The target was a FimD/PapC C-terminal domain-containing protein from Chromobacterium, possibly represented here by a single domain. The binding site was a patch of strands and adjoining loops, with small and hydrophobic residues flanked by arginines.

Target sequence: MVPRRGAVVKAVFKARSGRRVQFSLRHRDGSAVPFGASVEDAAGRPLGIADPQGRTLLLLTQPQGLLAVKWSDGGCTARYKLPPAKPGRHYQRQTLACH

Starting binder, a 126-residue nanobody: QVQLVESGGGLVQAGGSLRLSCAASGNLGSLGEMGWYRQTPGSQRELVATIVVRRNRFAGNTNYVDSVKGRFTISGDNAKNTVYLQMSSLKPEDTAVYYCNLYAYDPRLDEVEDYWGQGTQVTVSS

The predicted pose of the binder on its target:
Amino acid sequence: MVPRRGAVVKAVFKARSGRRVQFSLRHRDGSAVPFGASVEDAAGRPLGIADPQGRTLLLLTQPQGLLAVKWSDGGCTARYKLPPAKPGRHYQRQTLACH
Amino acid sequence: QVQLVESGGGLVQAGGSLRLSCAASGNLGSLGEMGWYRQTPGSQRELVATIVVRRNRFAGNTNYVDSVKGRFTISGDNAKNTVYLQMSSLKPEDTAVYYCNLYAYDPRLDEVEDYWGQGTQVTVSS
Repeated sequence: MVPRRGAVVKAVFKARSGRRVQFSLRHRDGSAVPFGASVEDAAGRPLGIADPQGRTLLLLTQPQGLLAVKWSDGGCTARYKLPPAKPGRHYQRQTLACH
Repeated sequence: QVQLVESGGGLVQAGGSLRLSCAASGNLGSLGEMGWYRQTPGSQRELVATIVVRRNRFAGNTNYVDSVKGRFTISGDNAKNTVYLQMSSLKPEDTAVYYCNLYAYDPRLDEVEDYWGQGTQVTVSS
């Protein structure tokens, strides 16, 4: 239903919905991405930073996508796909290959 | 919408070579992966090889399934928006339908899009 021009303009409050996911970001050889690596979505928006074990806790608004992971002299790309959301589950954990 | 056009499949003897091509009919995207998957009857589609796409160009970062390392090489031609899979030392176990895939961010939609080709048959006879 499309509002008519000149009709009452409604203020729409949208809570930003998302899912909290902890990713363990690993190179193909199993080693962690560097501590402090920045993690961005496919648009370049900042999402988080990798800890010393290559883990990052992100708030994701898309059920699948790409991450750009960057550090001082390199970077890698990781593909993700979240399982269907379940009621009452607040966090998910996944290991991602970053290459 | 991006369309993927595959070519280069066929029948080849064990130990032989083939080169698969996949041309994309549009922009590759600002960030993505392009490459090849394969499938035999009764099995799930399996990754073969991918190459990273950045800023509408092939970035050179590649990934291979272990069973093809040293035998297959993925490469991209930025001028043609085309990815190639050079397959050498082919084995009967490589017989499958090979599918081109592009998985890439579209900024107009603010979404990652998943595109597949129709598939090309590769048959390796003993």

Residues were numbered sequentially along each chain, without an antibody numbering scheme. All structures and changes in binding came from computation, not from experiment.

In the starting model, the binder's Leu31 (CDR1), Val52 (CDR2) and Tyr103, Tyr105 and Val112 (CDR3) covered the target's Ala42, Ala43, Gly65, Leu66 and Thr77. The binder's Asp110 and Asp66 formed salt bridges with target Arg45 and Arg28, respectively. Each variant was made from, and compared with, the best design so far, termed the incumbent. Mutations always refer to the binder.

V112N, in CDR3, greatly improved the modelled interface and was carried forward. Valine had rested against target Gly65 and Leu66, whereas asparagine touched only Gly65. Elsewhere, binder Ser30 gained a hydrogen bond to the target's Ala42 backbone, and binder Glu33 and Asn61 met target Leu66 and His99, respectively. Hydrogen bonds from binder Tyr37 and Tyr64 were lost. The local contacts did not explain the gain, which may have reflected a wider resettling of the binder.

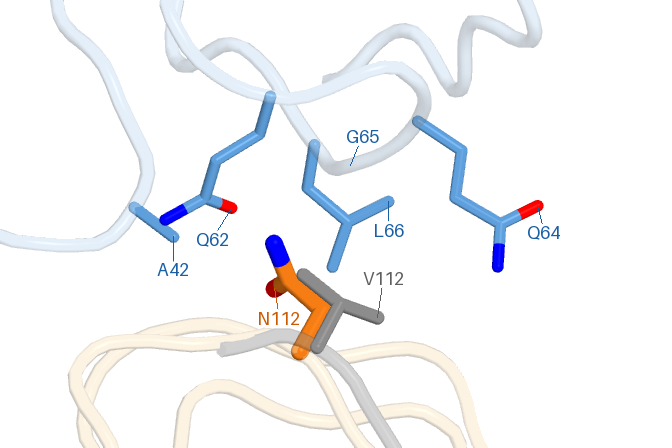
V112N beside target Gly65 and Leu66, with the old side chain gray, the new one orange and target residues blue. Only one of the repeated predictions is pictured each time, with dashes for its possible hydrogen bonds; a bond that most other predictions lack is treated as absent in the text.

V52A + D110Q was predicted to be severely damaging. Alanine in CDR2 no longer reached target Thr77, while glutamine in CDR3 kept neither the salt bridge to target Arg45 nor the backbone hydrogen bond to Gln62. Several CDR1 contacts also disappeared. Lost bulk, lost charge or both could have been responsible.

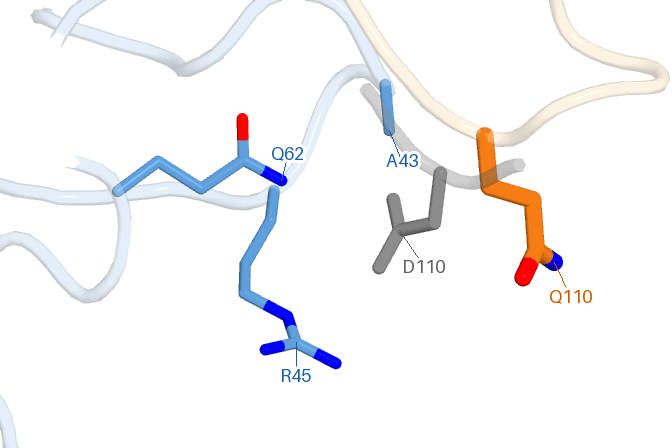
D110Q with target Ala43, Arg45 and Gln62.

With L31Q + Y103K, the modelled interface deteriorated sharply, and the binder could not be placed reliably. Leu31 had nestled among target Ala42, Leu66, Ala68 and Thr77. Tyr103 had covered target Gly65, Leu66 and Arg79 and hydrogen-bonded to the Gly65 backbone. An amide probably suited the largely nonpolar patch poorly, and lysine may have been repelled by Arg79.

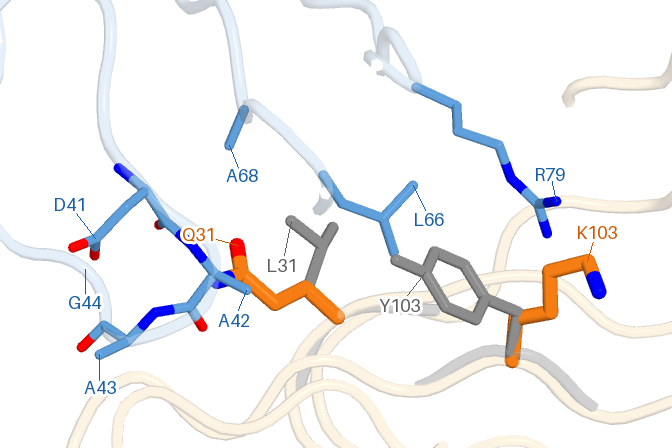
L31Q + Y103K laid onto the incumbent's pose, near target Ala42, Leu66, Ala68 and Arg79.

G32M + N112L was also predicted to be highly damaging, leaving no dependable binding mode. Gly32, in CDR1, had only grazed target Leu66, and Asn112 had lain against target Gly65. Methionine may have crowded the loop, or leucine may have fitted poorly where another hydrophobic residue, valine, had already fared worse than asparagine.

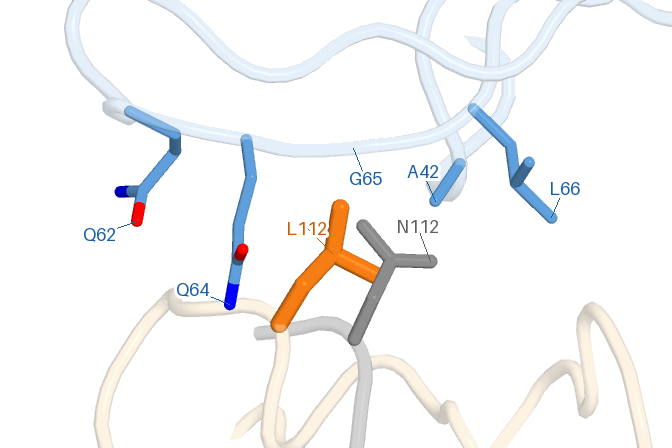
N112L near target Gln62, Gly65 and Leu66.

Y103W + D110S caused a large deterioration of the modelled interface, and the binder's position became uncertain. Tryptophan remained aromatic but was bulkier and lacked the hydroxyl of the tyrosine that had bonded to target Gly65. Serine removed the charge facing target Arg45. The two effects could not be separated.

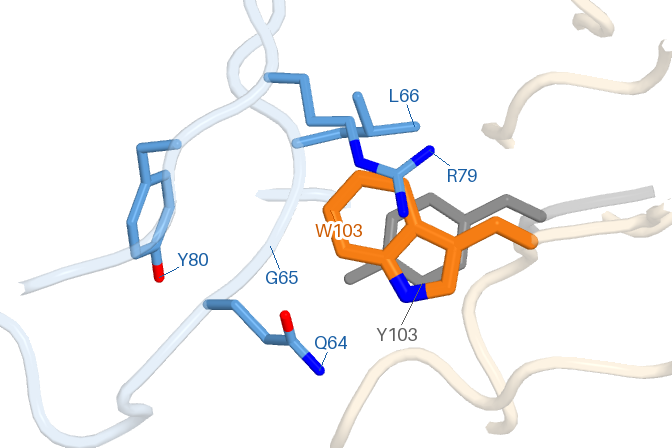
Y103W with target Gly65, Leu66 and Arg79.

E33L + D114E was predicted to be advantageous and became the incumbent. In CDR1, Glu33 had touched target Leu66 and formed a salt bridge with Arg79, whereas leucine lay against Leu66, Thr77 and Arg79. In CDR3, Asp114 had lacked a stable partner, but the longer glutamate reached Arg79. The pair thus appeared to add nonpolar coverage while relocating the salt bridge, although binder Ser30 lost its hydrogen bond.

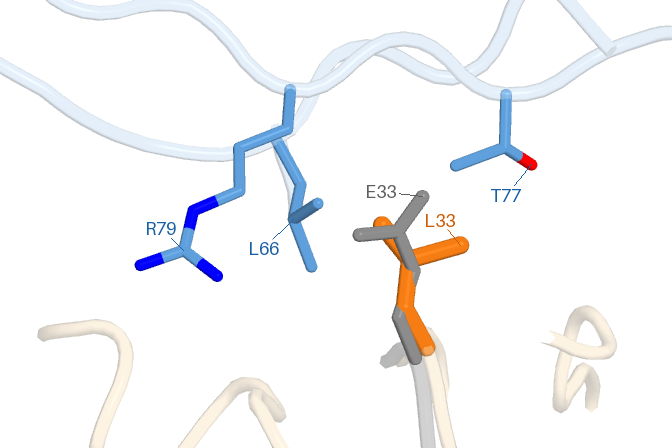
E33L with target Leu66, Thr77 and Arg79.

The modelled interface deteriorated with N112Q. Asn112 by then touched both target Gly65 and Leu66. Glutamine kept these contacts, reached Ala42 and hydrogen-bonded to the Leu66 backbone. However, binder Asn63 lost its hydrogen bond to target His99, and binder Asp110 lost its bond to Gln62. The longer side chain may have gained local contacts by displacing the binder elsewhere.

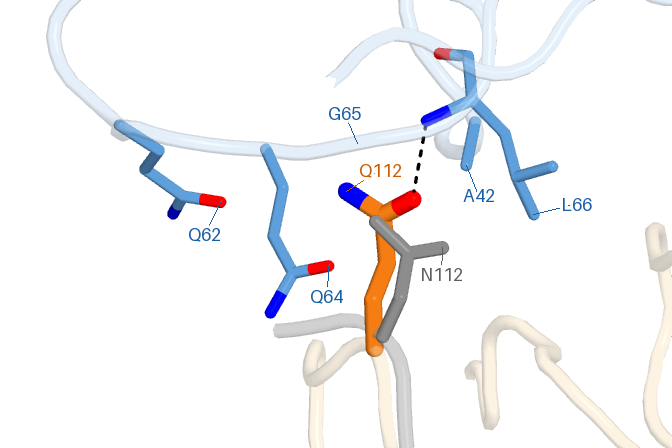
N112Q with target Ala42, Gly65 and Leu66.

Y105M, in CDR3, was predicted to be strongly damaging, and no reliable complex emerged. Tyr105 had lain over target Ala42 and Ala43. As this mutation stood alone, it suggested that a flexible hydrophobic chain could not replace tyrosine's broad, rigid ring on these small residues.

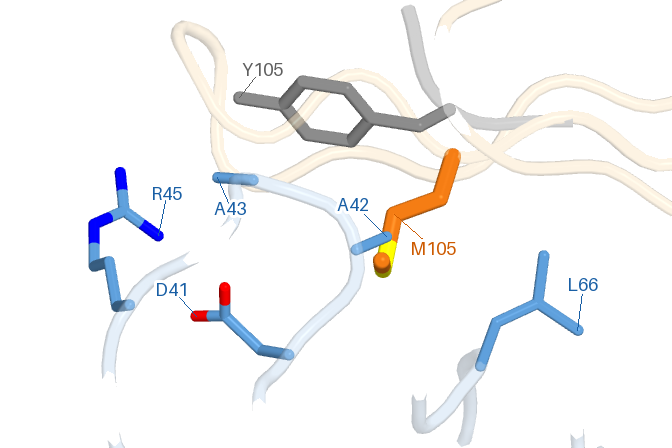
Y105M laid onto the incumbent's pose, near target Ala42 and Ala43.

For G32E + D110F, the modelled interface deteriorated markedly and the binding orientation was unresolved. Glutamate introduced bulk and charge where glycine had skimmed target Leu66. Phenylalanine could not reproduce the aspartate's salt bridge to target Arg45. Either change could plausibly have unsettled the complex.

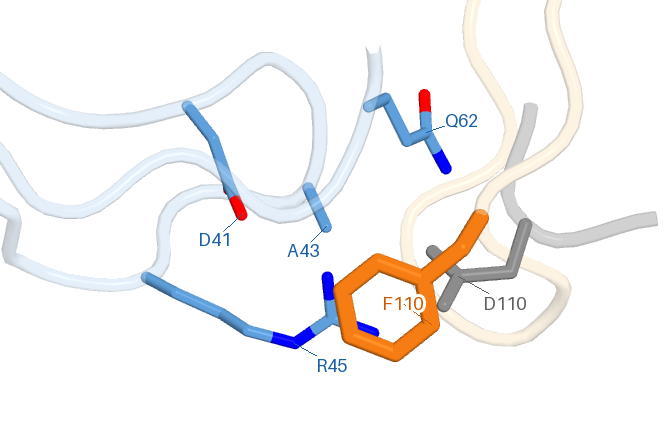
D110F laid onto the incumbent's pose, near target Arg45 and Gln62.

L33I + E111Q improved the modelled interface, and both mutations were retained. Isoleucine kept leucine's contacts with target Leu66 and Thr77 but not with Arg79. Residue 111, in CDR3, remained at the fringe of target Gln62. The contacts offered no clear explanation, though a better fit of the β-branched side chain or the removal of a negative charge may have helped.

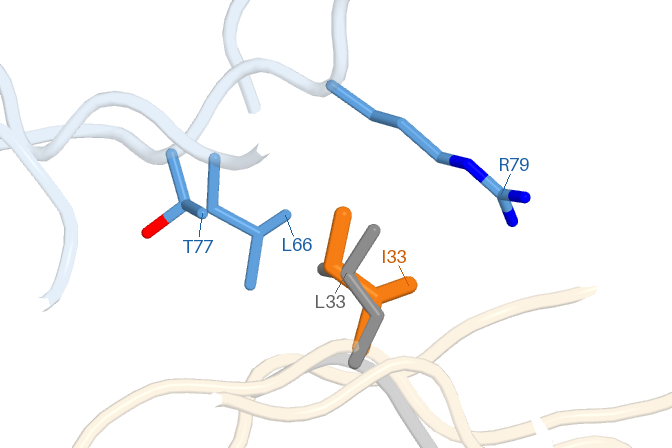
L33I with target Leu66, Thr77 and Arg79.

G32E + Y105F was predicted to be very damaging, with no trustworthy placement of the binder. Phenylalanine preserved the ring that had covered target Ala42 and Ala43, while glutamate again replaced the glycine beside target Leu66. G32E seemed the more disruptive change, but a role for the tyrosine hydroxyl could not be excluded.

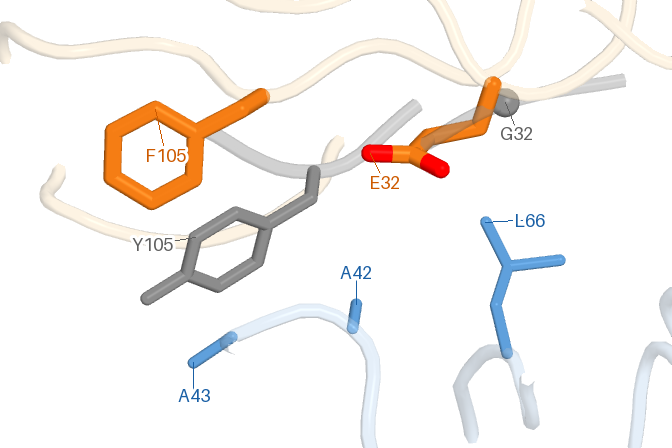
G32E + Y105F laid onto the incumbent's pose, near target Ala42, Ala43 and Leu66.

E114Q was predicted to be damaging. The salt bridge to target Arg79 became a neutral hydrogen bond, with no other contact changes. Because glutamine and glutamate are nearly the same size, the comparison suggested that the negative charge itself mattered.

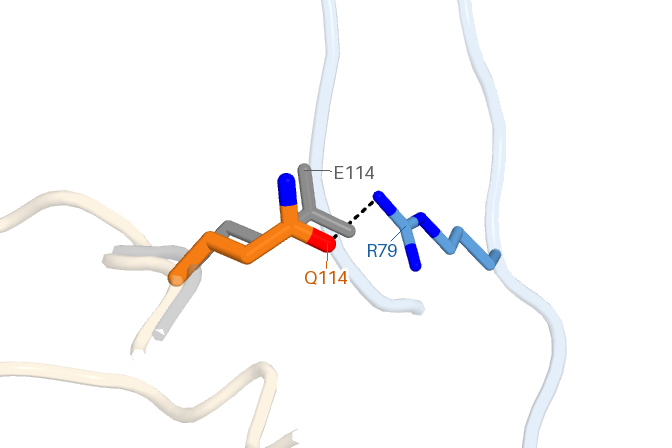
E114Q with target Arg79.

Under L31I + D110T, the modelled interface deteriorated substantially. Isoleucine retained target Ala42, Ala68 and Thr77 but lost Leu66, and threonine held neither Arg45 nor Gln62. Binder Asn112 also left target Gly65 and Leu66. New contacts with target Arg79 and Gln64 apparently did not compensate for the thinner coverage of Leu66 and the missing salt bridge.

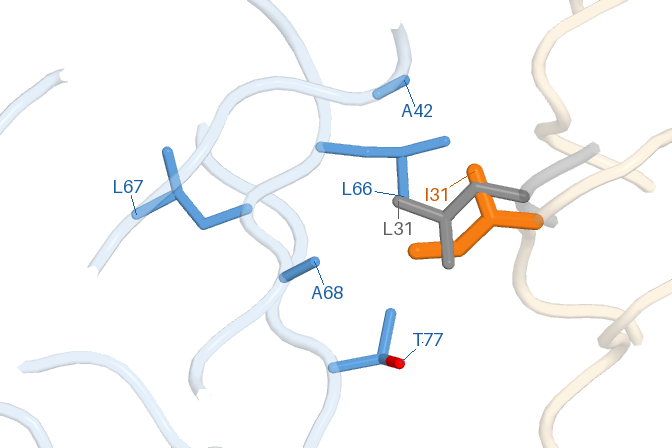
L31I with target Ala42, Leu66, Ala68 and Thr77.

Y103S + Y105D was predicted to be severely damaging and gave no credible docked arrangement. Both CDR3 rings were removed, one from the target's Gly65, Leu66 and Arg79 and the other from Ala42 and Ala43. Short polar side chains probably could not cover these surfaces.

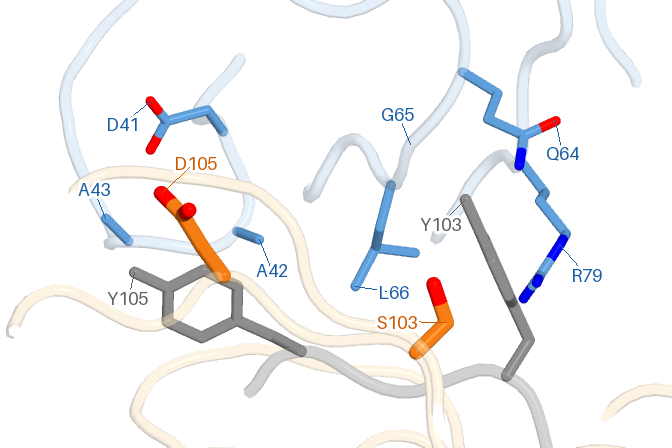
Y103S + Y105D laid onto the incumbent's pose, near target Ala42, Ala43, Leu66 and Arg79.

G32S + Y103L led to a pronounced deterioration of the modelled interface. Serine, like glycine, scarcely met target Leu66. Leucine kept tyrosine's nonpolar contacts and added Gln64, but lost the hydrogen bond to the target's Gly65 backbone. Other contacts shifted, with binder Leu31 leaving target Ala68 and binder Asn112 leaving Leu66. Hydrophobicity alone may not have sufficed at position 103, although serine could also have altered CDR1.

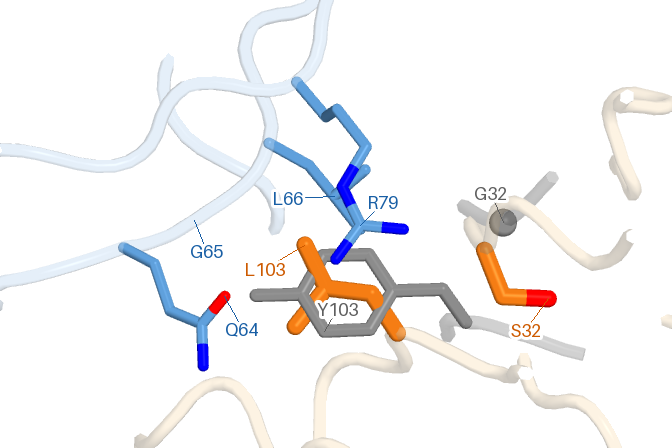
Y103L + G32S with target Gln64, Gly65, Leu66 and Arg79.

I33L + Y103E was predicted to be heavily damaging. Leucine touched target Leu66 and Arg79 but not Thr77. Glutamate kept Leu66 and formed a salt bridge with Arg79, yet lost all contact with Gly65, while binder Tyr37 regained its hydrogen bond to Arg79. Since Leu33 had served in an earlier incumbent, the loss of tyrosine was the likelier main cause.

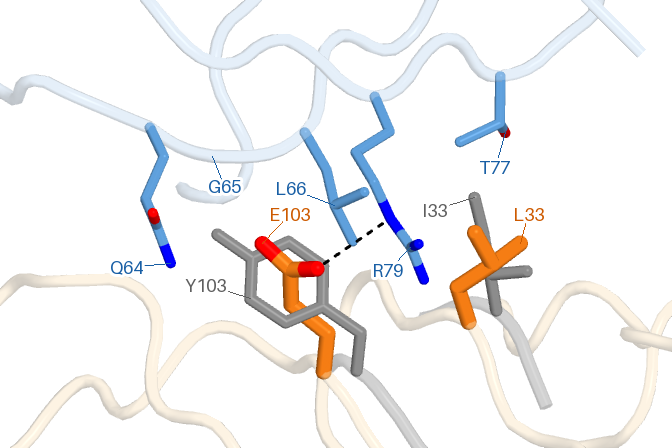
Y103E + I33L with target Gly65, Leu66, Thr77 and Arg79.

The modelled interface deteriorated greatly with Y105N + N112G, and no binding mode could be assigned with confidence. The mutations removed the ring over target Ala42 and Ala43 and the side chain against target Gly65 and Leu66. Glycine may also have made CDR3 too flexible.

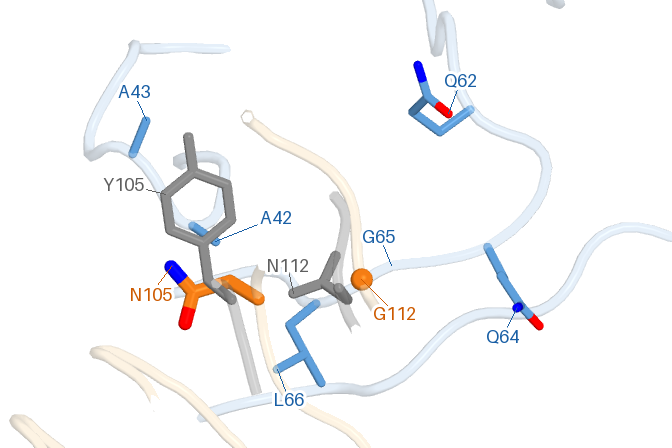
N112G + Y105N with target Ala42, Ala43, Gly65 and Leu66.

V52F + E114I was predicted to be profoundly damaging, leaving the complex poorly defined. Phenylalanine may have been too large for the space that valine filled against target Thr77. Isoleucine removed the charge paired with target Arg79, which E114Q had already suggested was useful.

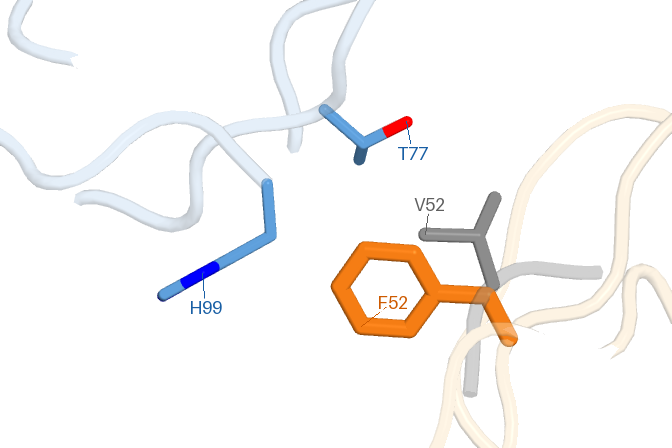
V52F with target Thr77 and His99.

The best design overall was the L33I + E111Q variant, which differed from the starting nanobody by E33I + E111Q + V112N + D114E. Its interface was modelled with confidence and was greatly improved over the start.

Final sequence: QVQLVESGGGLVQAGGSLRLSCAASGNLGSLGIMGWYRQTPGSQRELVATIVVRRNRFAGNTNYVDSVKGRFTISGDNAKNTVYLQMSSLKPEDTAVYYCNLYAYDPRLDQNEEYWGQGTQVTVSS

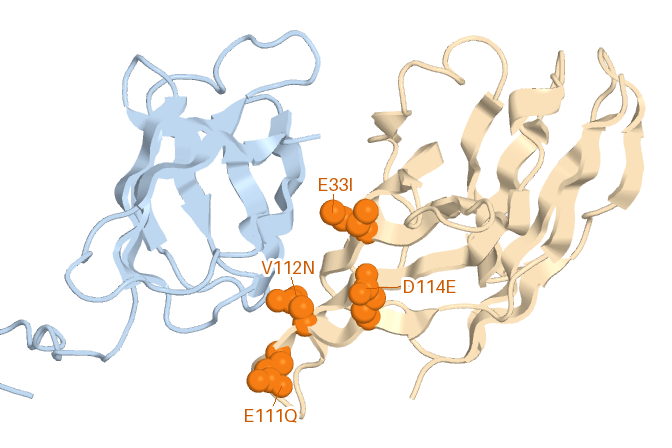
The final complex, with the target pale blue, the binder pale orange and side chains that differ from the start shown as orange spheres.

Overall, the predictions favored nonpolar coverage of the target's Ala42, Ala43, Leu66, Ala68 and Thr77, bordered by acidic partners for its arginines. In the binder, this meant leucine at 31, an aliphatic residue at 33 (isoleucine in the best design), valine at 52 and tyrosines at 103 and 105, with Tyr103 also bonding to the target's Gly65 backbone. Asparagine was preferred to valine or glutamine at 112. Binder Glu114 paired with target Arg79, and Asp110 with Arg45. Framework residues Asn61, Asn63, Tyr64 and Asp66 engaged the region around target Arg28 and His99, but were never varied.

The predictions disfavored replacing either tyrosine, neutralizing position 110 or 114, resizing Val52, altering Leu31 or adding a side chain at Gly32. This evidence was most direct for positions 105, 112 and 114, where single mutations were examined. Elsewhere it rested on paired mutations, whose individual effects remained uncertain.